Side-chain changes in an antibody Fv against a putative death on curing protein

The target is a bacterial putative death on curing protein.

Target sequence: MTTPVWINEQDVLAIHERLIFLHGGASGIRDRNLLKSALARPLNFSVYDQQSDIFLLAATYTSGILQNHPFVDGNKRTGFVIGVLFLELNGYKFIANEEDSAQAIISLAEGSLDELGFRLFIEHNSIAT

Starting Fv, numbered sequentially along each chain: VH: QVQLQESGPGLVKPSETLSLTCTVSGFTLNNNEWHWVRQAPGKGLEWLGVIVGKARTEYNTPFTSRLTISVDTSKNQFSLKLSSVTAADTAVYYCARLGIIPDSHWGQGTLVTVSS VL: EIVLTQSPDFQSVTPKEKVTITCRASQSVLIFLHWYQQKPDQSPKLLIKHIRFLESGIPSRFSGSGSGTDFTLTINSLEAEDAATYYCQQSSNERHTFGQGTKLEIK

Predicted starting complex, target first:
Amino acid sequence: MTTPVWINEQDVLAIHERLIFLHGGASGIRDRNLLKSALARPLNFSVYDQQSDIFLLAATYTSGILQNHPFVDGNKRTGFVIGVLFLELNGYKFIANEEDSAQAIISLAEGSLDELGFRLFIEHNSIAT
Amino acid sequence: QVQLQESGPGLVKPSETLSLTCTVSGFTLNNNEWHWVRQAPGKGLEWLGVIVGKARTEYNTPFTSRLTISVDTSKNQFSLKLSSVTAADTAVYYCARLGIIPDSHWGQGTLVTVSS
Amino acid sequence: EIVLTQSPDFQSVTPKEKVTITCRASQSVLIFLHWYQQKPDQSPKLLIKHIRFLESGIPSRFSGSGSGTDFTLTINSLEAEDAATYYCQQSSNERHTFGQGTKLEIK
């Protein structure tokens, strides 16, 4: 695996603010340390897990935001968008339709789909570019 | 497959209202960003505005007093109205789905000429 | 308003040459910089999204680079069909803007 193009805190904050503007909800960060922790997980996996891949790293971006809930609103939408963005910065196009994506995100947030199951959803709905 | 198609009159008289419709197929108009962009002959691309959902709009500053973008969810269409047109509004008008997630879809464009 | 300034405005080029086009933003657009190709009487065609990511079906001779405010589109071995006008575009906020365009013509 070549060195990934990472998504940093400033990127996520800009995406979150845009998503709140476009879709509504209360703006603001609930816990900035939980945001930093969520964004650190993909880096940690890439350093310490020899079996990590782009799909797993994308999944950890999404699940980290959902689990840590760093924003007042928009955690599901932000988590999903940064995961997809990570894929597309790293050589894949995400092709799932909106309904399947929404169901996968709801299932991940509720715990009926775990992070590895979400990785499989991402892999099955991504094509190399 | 998402497809966008512009429709409307190709000729509009000065001082009247330019009215165009974009018909979307392959997607519903849900919470996506639906944009209008135009291009005057021999000139560059000019962003006009966006509608999100049923009513949230943002317009390019020079057009805020003349431009209205709206949706008709029953027809899966979004529309542009530009009032008080002049010859300077002669352009090819594009509808587009543009967003944060990289997946840009454009219509093929429609020429609108403003002439007496 | 975020202004995108392209350079050059126009370039006459020979097939097989390497061509570079630059785009400078008046403020950081983070990763939200994209490149379009437009041929006469056609709608703009997305080439590259998020600085360097090629859209499906775009030849590998196209590449993008840069960060923040300074970006480059490169065509590594120009083909005759690459004669077109190229635009950079930013989407860092809902008020999108385009560069003024760079026209490439074949010598």

All structures here are computed, so every effect on binding is a prediction rather than a measurement.

The first variant carries heavy-chain I101W, in CDR-H3, where isoleucine grazes target Val81 and Val84. Predicted binding is weaker than for the parent, meaning the best design so far. The tryptophan variant cannot be placed reliably on the target, perhaps because the ring is too bulky for this helical surface.

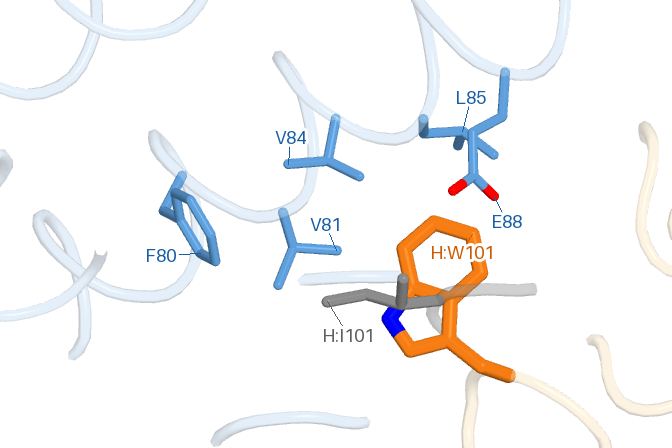
Heavy-chain I101W near target Val81, Val84 and Leu85, with the old side chain gray, the new one orange and target residues blue. Each close-up shows one of several predicted models, with close polar atoms joined by dashes; the text goes by what most predictions agree on, which may be fewer bonds.

Heavy-chain I100L alters the neighboring isoleucine, which rests against target Arg18 and Leu19. Predicted binding is reduced, and no dependable model of the complex emerges. Since leucine matches isoleucine in size and hydrophobicity, the position of the branch probably matters.

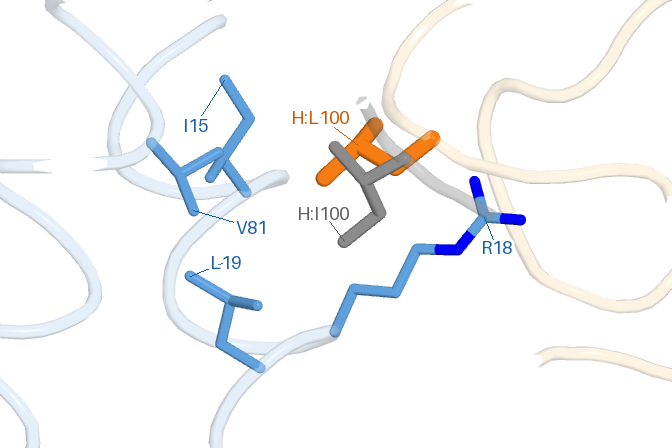
Heavy-chain I100L with target Ile15, Arg18, Leu19 and Val81.

In CDR-L3, light-chain E94I replaces a glutamate lying against target Phe21. Predicted binding is improved, and this variant becomes the parent. Isoleucine meets the same ring, which likely prefers a hydrocarbon neighbor to a charged group that must shed water.

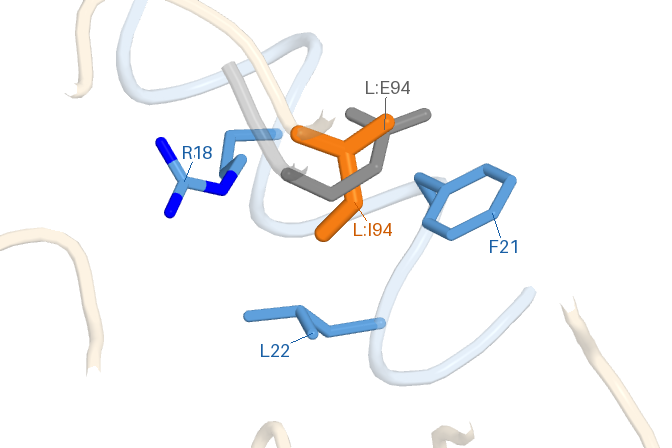
Light-chain E94I with target Arg18, Phe21 and Leu22.

Light-chain N93T changes the adjacent asparagine, which only brushes target Arg18. Predicted binding is essentially unchanged, so the parent stays. Threonine makes the same faint contact, suggesting that either small polar residue serves.

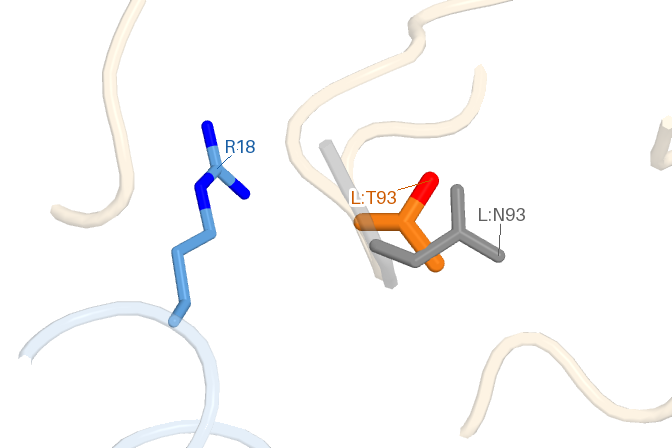
Light-chain N93T beside target Arg18.

Heavy-chain D103T removes a CDR-H3 aspartate in marginal contact with target Lys93. The result is weaker predicted binding, with no trustworthy placement of the Fv. The negative charge may complement the lysine or support the loop, but so slight a contact cannot settle the reason.

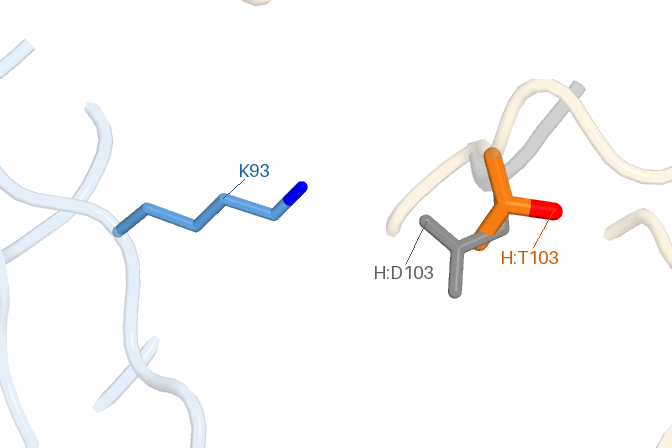
Heavy-chain D103T beside target Lys93.

Light-chain N93Q returns to the asparagine at the edge of target Arg18. Predicted binding is reduced, and the bound arrangement is uncertain. As threonine is tolerated here, the extra length of glutamine may be the difficulty.

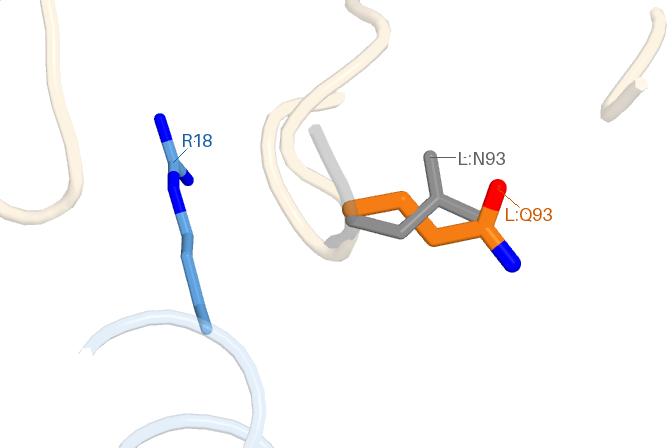
Light-chain N93Q beside target Arg18.

In CDR-L1, light-chain L30G removes a side chain that leans on target Gln10. Predicted binding is stronger, and the change is kept. Glycine scarcely reaches target Asp11, but that aspartate gains a hydrogen bond from the light-chain Ile31 backbone and contact with light-chain Phe32. Heavy-chain Arg56 also bonds to the target Leu22 backbone. Meanwhile, heavy-chain Ile101 loses packing against target Val84, and light-chain Lys49 loses its salt bridge to target Glu88. Glycine plausibly lets the loop settle closer to the helix.

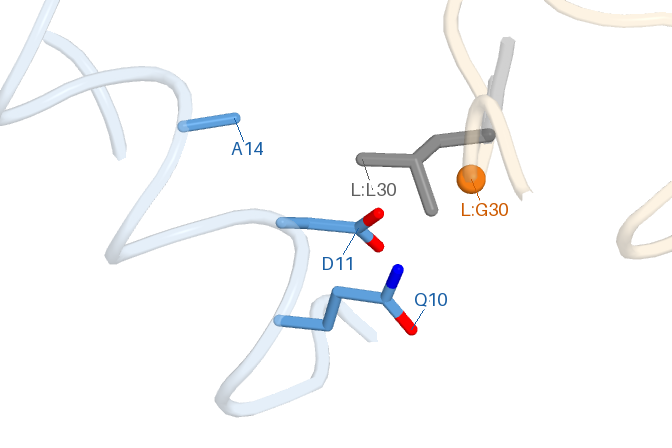
Light-chain L30G with target Gln10, Asp11 and Ala14.

Light-chain S92V replaces a CDR-L3 serine that skims target Ala14. Predicted binding stays about the same, and serine is retained. Valine also only skims the alanine, so it probably buries little extra surface.

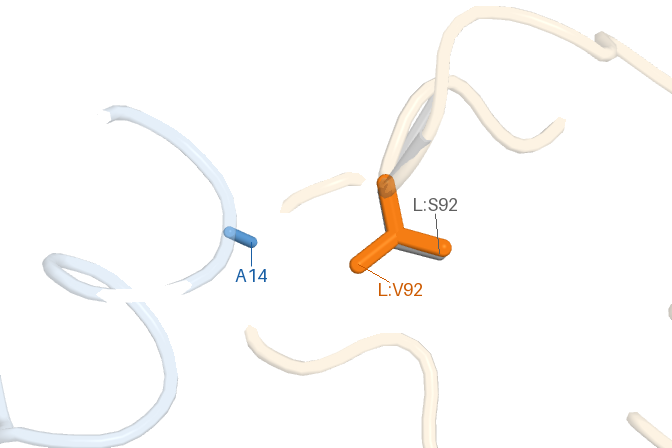
Light-chain S92V beside target Ala14.

Heavy-chain L98F enlarges a CDR-H3 residue that has no consistent target contact. This improves predicted binding and is carried forward. Phenylalanine just reaches target Arg18. Elsewhere, heavy-chain Asn31 gains a hydrogen bond to target His23, the light-chain Ser28 backbone gains one to target Gln10, and heavy-chain Ile101 regains target Val84, while light-chain Ile94 loses packing against target Arg18. The ring may act indirectly by bracing the loops.

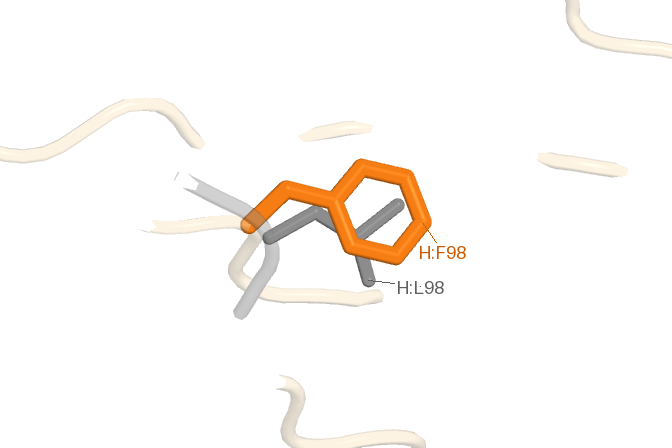
Heavy-chain L98F, with no target residue near enough to be drawn.

Light-chain I94T puts a smaller, polar residue in place of the isoleucine against target Phe21. Predicted binding is weaker, so isoleucine stays. Threonine touches both Arg18 and Phe21 of the target, but the light-chain Ser28 backbone bond to target Gln10 disappears. With glutamate and threonine both ranking below isoleucine, this position appears to favor nonpolar bulk.

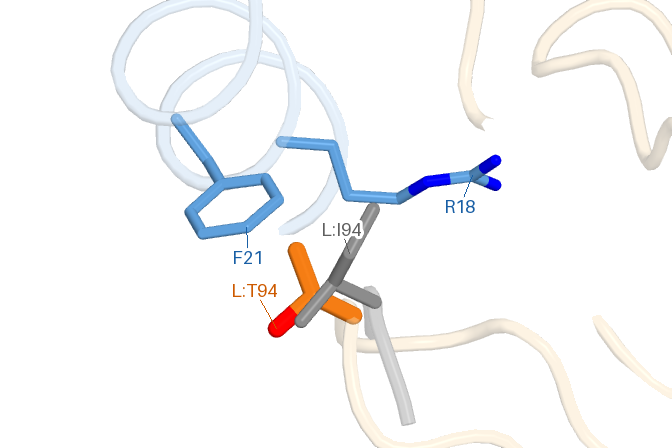
Light-chain I94T with target Arg18 and Phe21.

Heavy-chain I101L reshapes the side chain now seated on target Val81 and Val84. Predicted binding is practically unchanged, and the parent stands. Leucine keeps both contacts and adds target Leu85, while heavy-chain Ile100 picks up target Ile15. The patch seems to accept either medium aliphatic residue, in contrast to tryptophan.

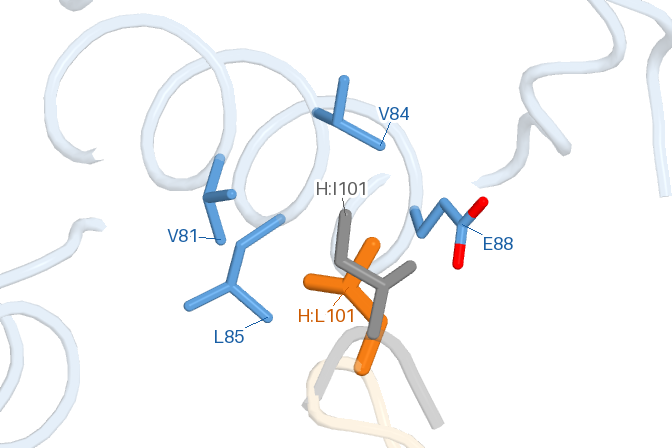
Heavy-chain I101L with target Val81, Val84, Leu85 and Glu88.

Light-chain G30L restores leucine where glycine lightly touches target Gln10 and Asp11. Predicted binding is greatly reduced. Leucine again lies against Gln10, but light-chain Ser28 loses both hydrogen bonds to that target residue, and the light-chain Ile31 backbone loses its bond to target Asp11. The side chain likely holds the loop away from its polar partners.

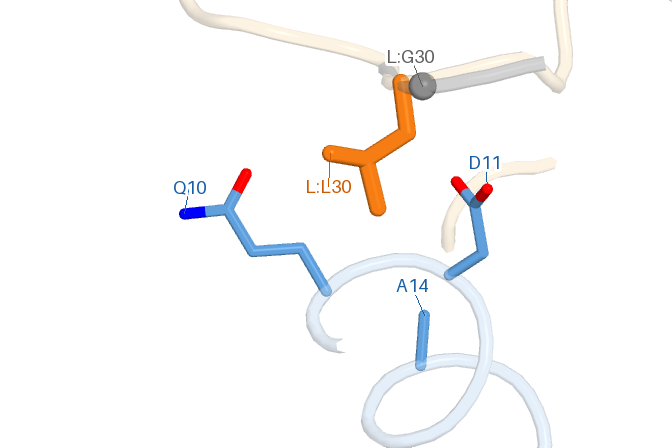
Light-chain G30L with target Gln10, Asp11 and Ala14.

In CDR-H2, heavy-chain V52T swaps a methyl for a hydroxyl on a residue nestled against target Phe21 and Leu22. Predicted binding is much stronger, giving a new parent. Threonine keeps both contacts. Heavy-chain Lys54 gains a hydrogen bond to the target His23 backbone and light-chain Ile94 reaches target Glu17, although the light-chain Ser91 backbone loses its bond to target Arg18. The hydroxyl may favor a better loop position, but the contacts do not fully explain so large an effect.

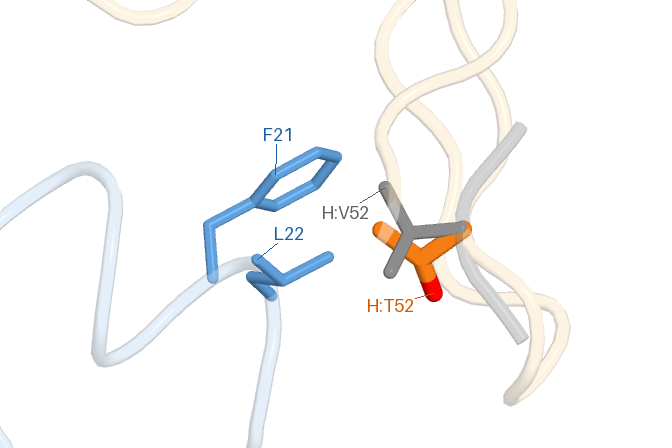
Heavy-chain V52T with target Phe21 and Leu22.

The next variant combines heavy-chain I101L+P102G with light-chain F53V. In the parent, heavy-chain Ile101 covers target Val81, Val84 and Leu85, heavy-chain Pro102 has no persistent contact, and light-chain Phe53 in CDR-L2 meets target Leu89. Predicted binding is improved, and all three changes are kept. The new leucine contacts target Val84 and Leu85, glycine remains without a steady partner, and valine still meets Leu89. Heavy-chain Ile100 adds target Ile15 and Val81. A more flexible CDR-H3 may fit better, but although I101L alone is neutral in an earlier parent, no single change can be credited.

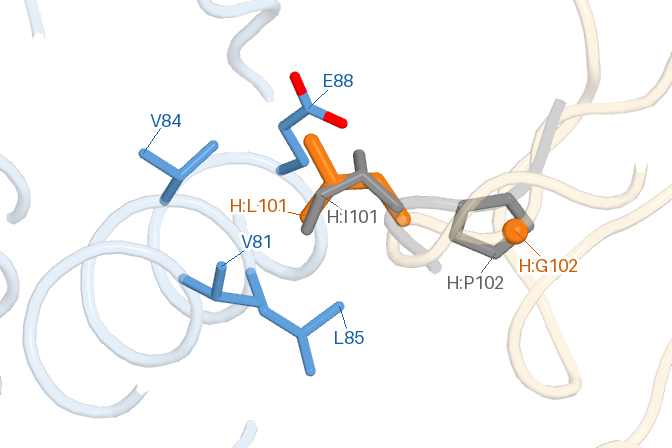
Heavy-chain I101L+P102G with target Val81, Val84, Leu85 and Glu88.

Light-chain R52E reverses the charge of a CDR-L2 residue in glancing contact with target Val5. Predicted binding is about the same, and arginine remains. Glutamate touches the valine just as lightly, suggesting that charge matters little at this edge.

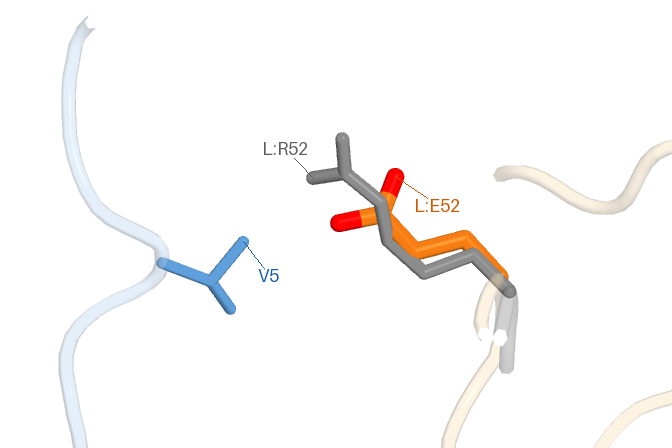
Light-chain R52E beside target Val5.

Another variant joins heavy-chain R56H to light-chain G30L+S92R. Heavy-chain Arg56, in CDR-H2, lies against target Phe21 and hydrogen-bonds to its backbone. Light-chain Gly30 grazes target Gln10 and Asp11, and light-chain Ser92 grazes target Ala14 and Glu17. Predicted binding is roughly unchanged, and the set is not adopted. Histidine preserves both Phe21 interactions, and the new arginine brushes target Gln10 and Ala14. Leucine contacts Gln10 and again costs the hydrogen bonds of light-chain Ser28 and Ile31. The accompanying changes or the newer parent may offset that loss, though the contacts do not show how.

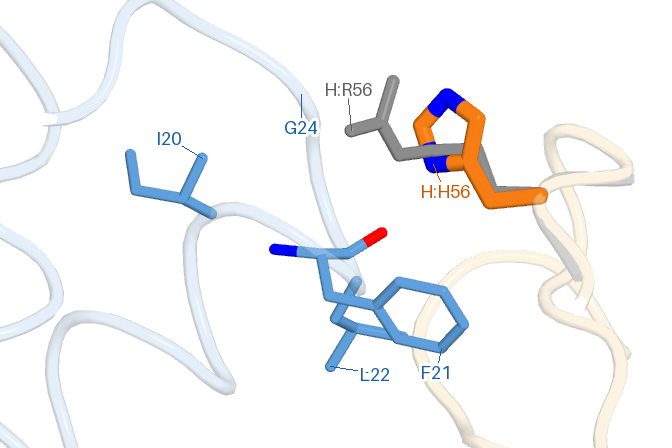
Heavy-chain R56H with target Ile20, Phe21, Leu22 and Gly24.

The highest-ranked design carries heavy-chain V52T+L98F+I101L+P102G and light-chain L30G+F53V+E94I. Its predicted binding is far stronger than that of the starting Fv, and its interface is modeled with confidence.

Final Fv: VH: QVQLQESGPGLVKPSETLSLTCTVSGFTLNNNEWHWVRQAPGKGLEWLGVITGKARTEYNTPFTSRLTISVDTSKNQFSLKLSSVTAADTAVYYCARFGILGDSHWGQGTLVTVSS VL: EIVLTQSPDFQSVTPKEKVTITCRASQSVGIFLHWYQQKPDQSPKLLIKHIRVLESGIPSRFSGSGSGTDFTLTINSLEAEDAATYYCQQSSNIRHTFGQGTKLEIK

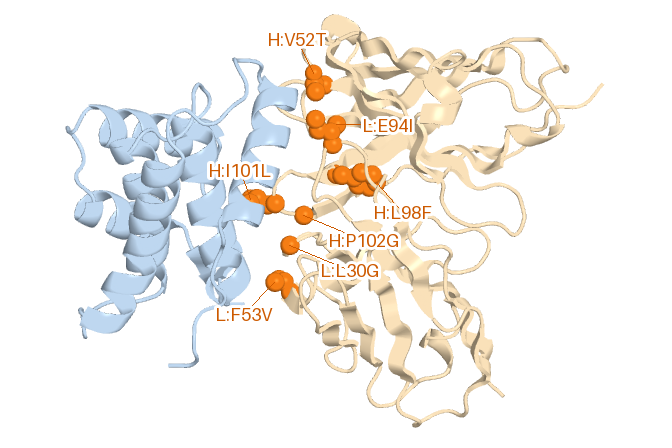
The whole final complex, with the target pale blue, the binder pale orange and side chains that differ from the start as orange spheres.

Against this target, the predictions favor nonpolar cover for the helical surface. Heavy-chain position 100 prefers isoleucine against target Ile15, Arg18, Leu19 and Val81, while heavy-chain 101 takes leucine or isoleucine against target Val84 and Leu85. Light-chain Ile31, Phe32, His50 and Val53 together extend the cover across target Leu85 and Leu89. Around target Phe21, the preferred residues are isoleucine at light-chain 94 and threonine at heavy-chain 52. Phenylalanine is favored at heavy-chain 98, whereas heavy-chain Gly102 and light-chain Val53 are supported only as a set with heavy-chain Leu101.

The favored polar contacts include a salt bridge from heavy-chain Glu33 to target Arg18, and hydrogen bonds from heavy-chain Asn31, Lys54 and Arg56 around target Phe21 and His23. Glycine at light-chain 30 appears to let its loop bond to target Gln10 and Asp11. The predictions argue against leucine at heavy-chain 100, tryptophan at heavy-chain 101, threonine in place of heavy-chain Asp103, glutamine at light-chain 93, glutamate or threonine at light-chain 94 and, as a lone change, leucine at light-chain 30.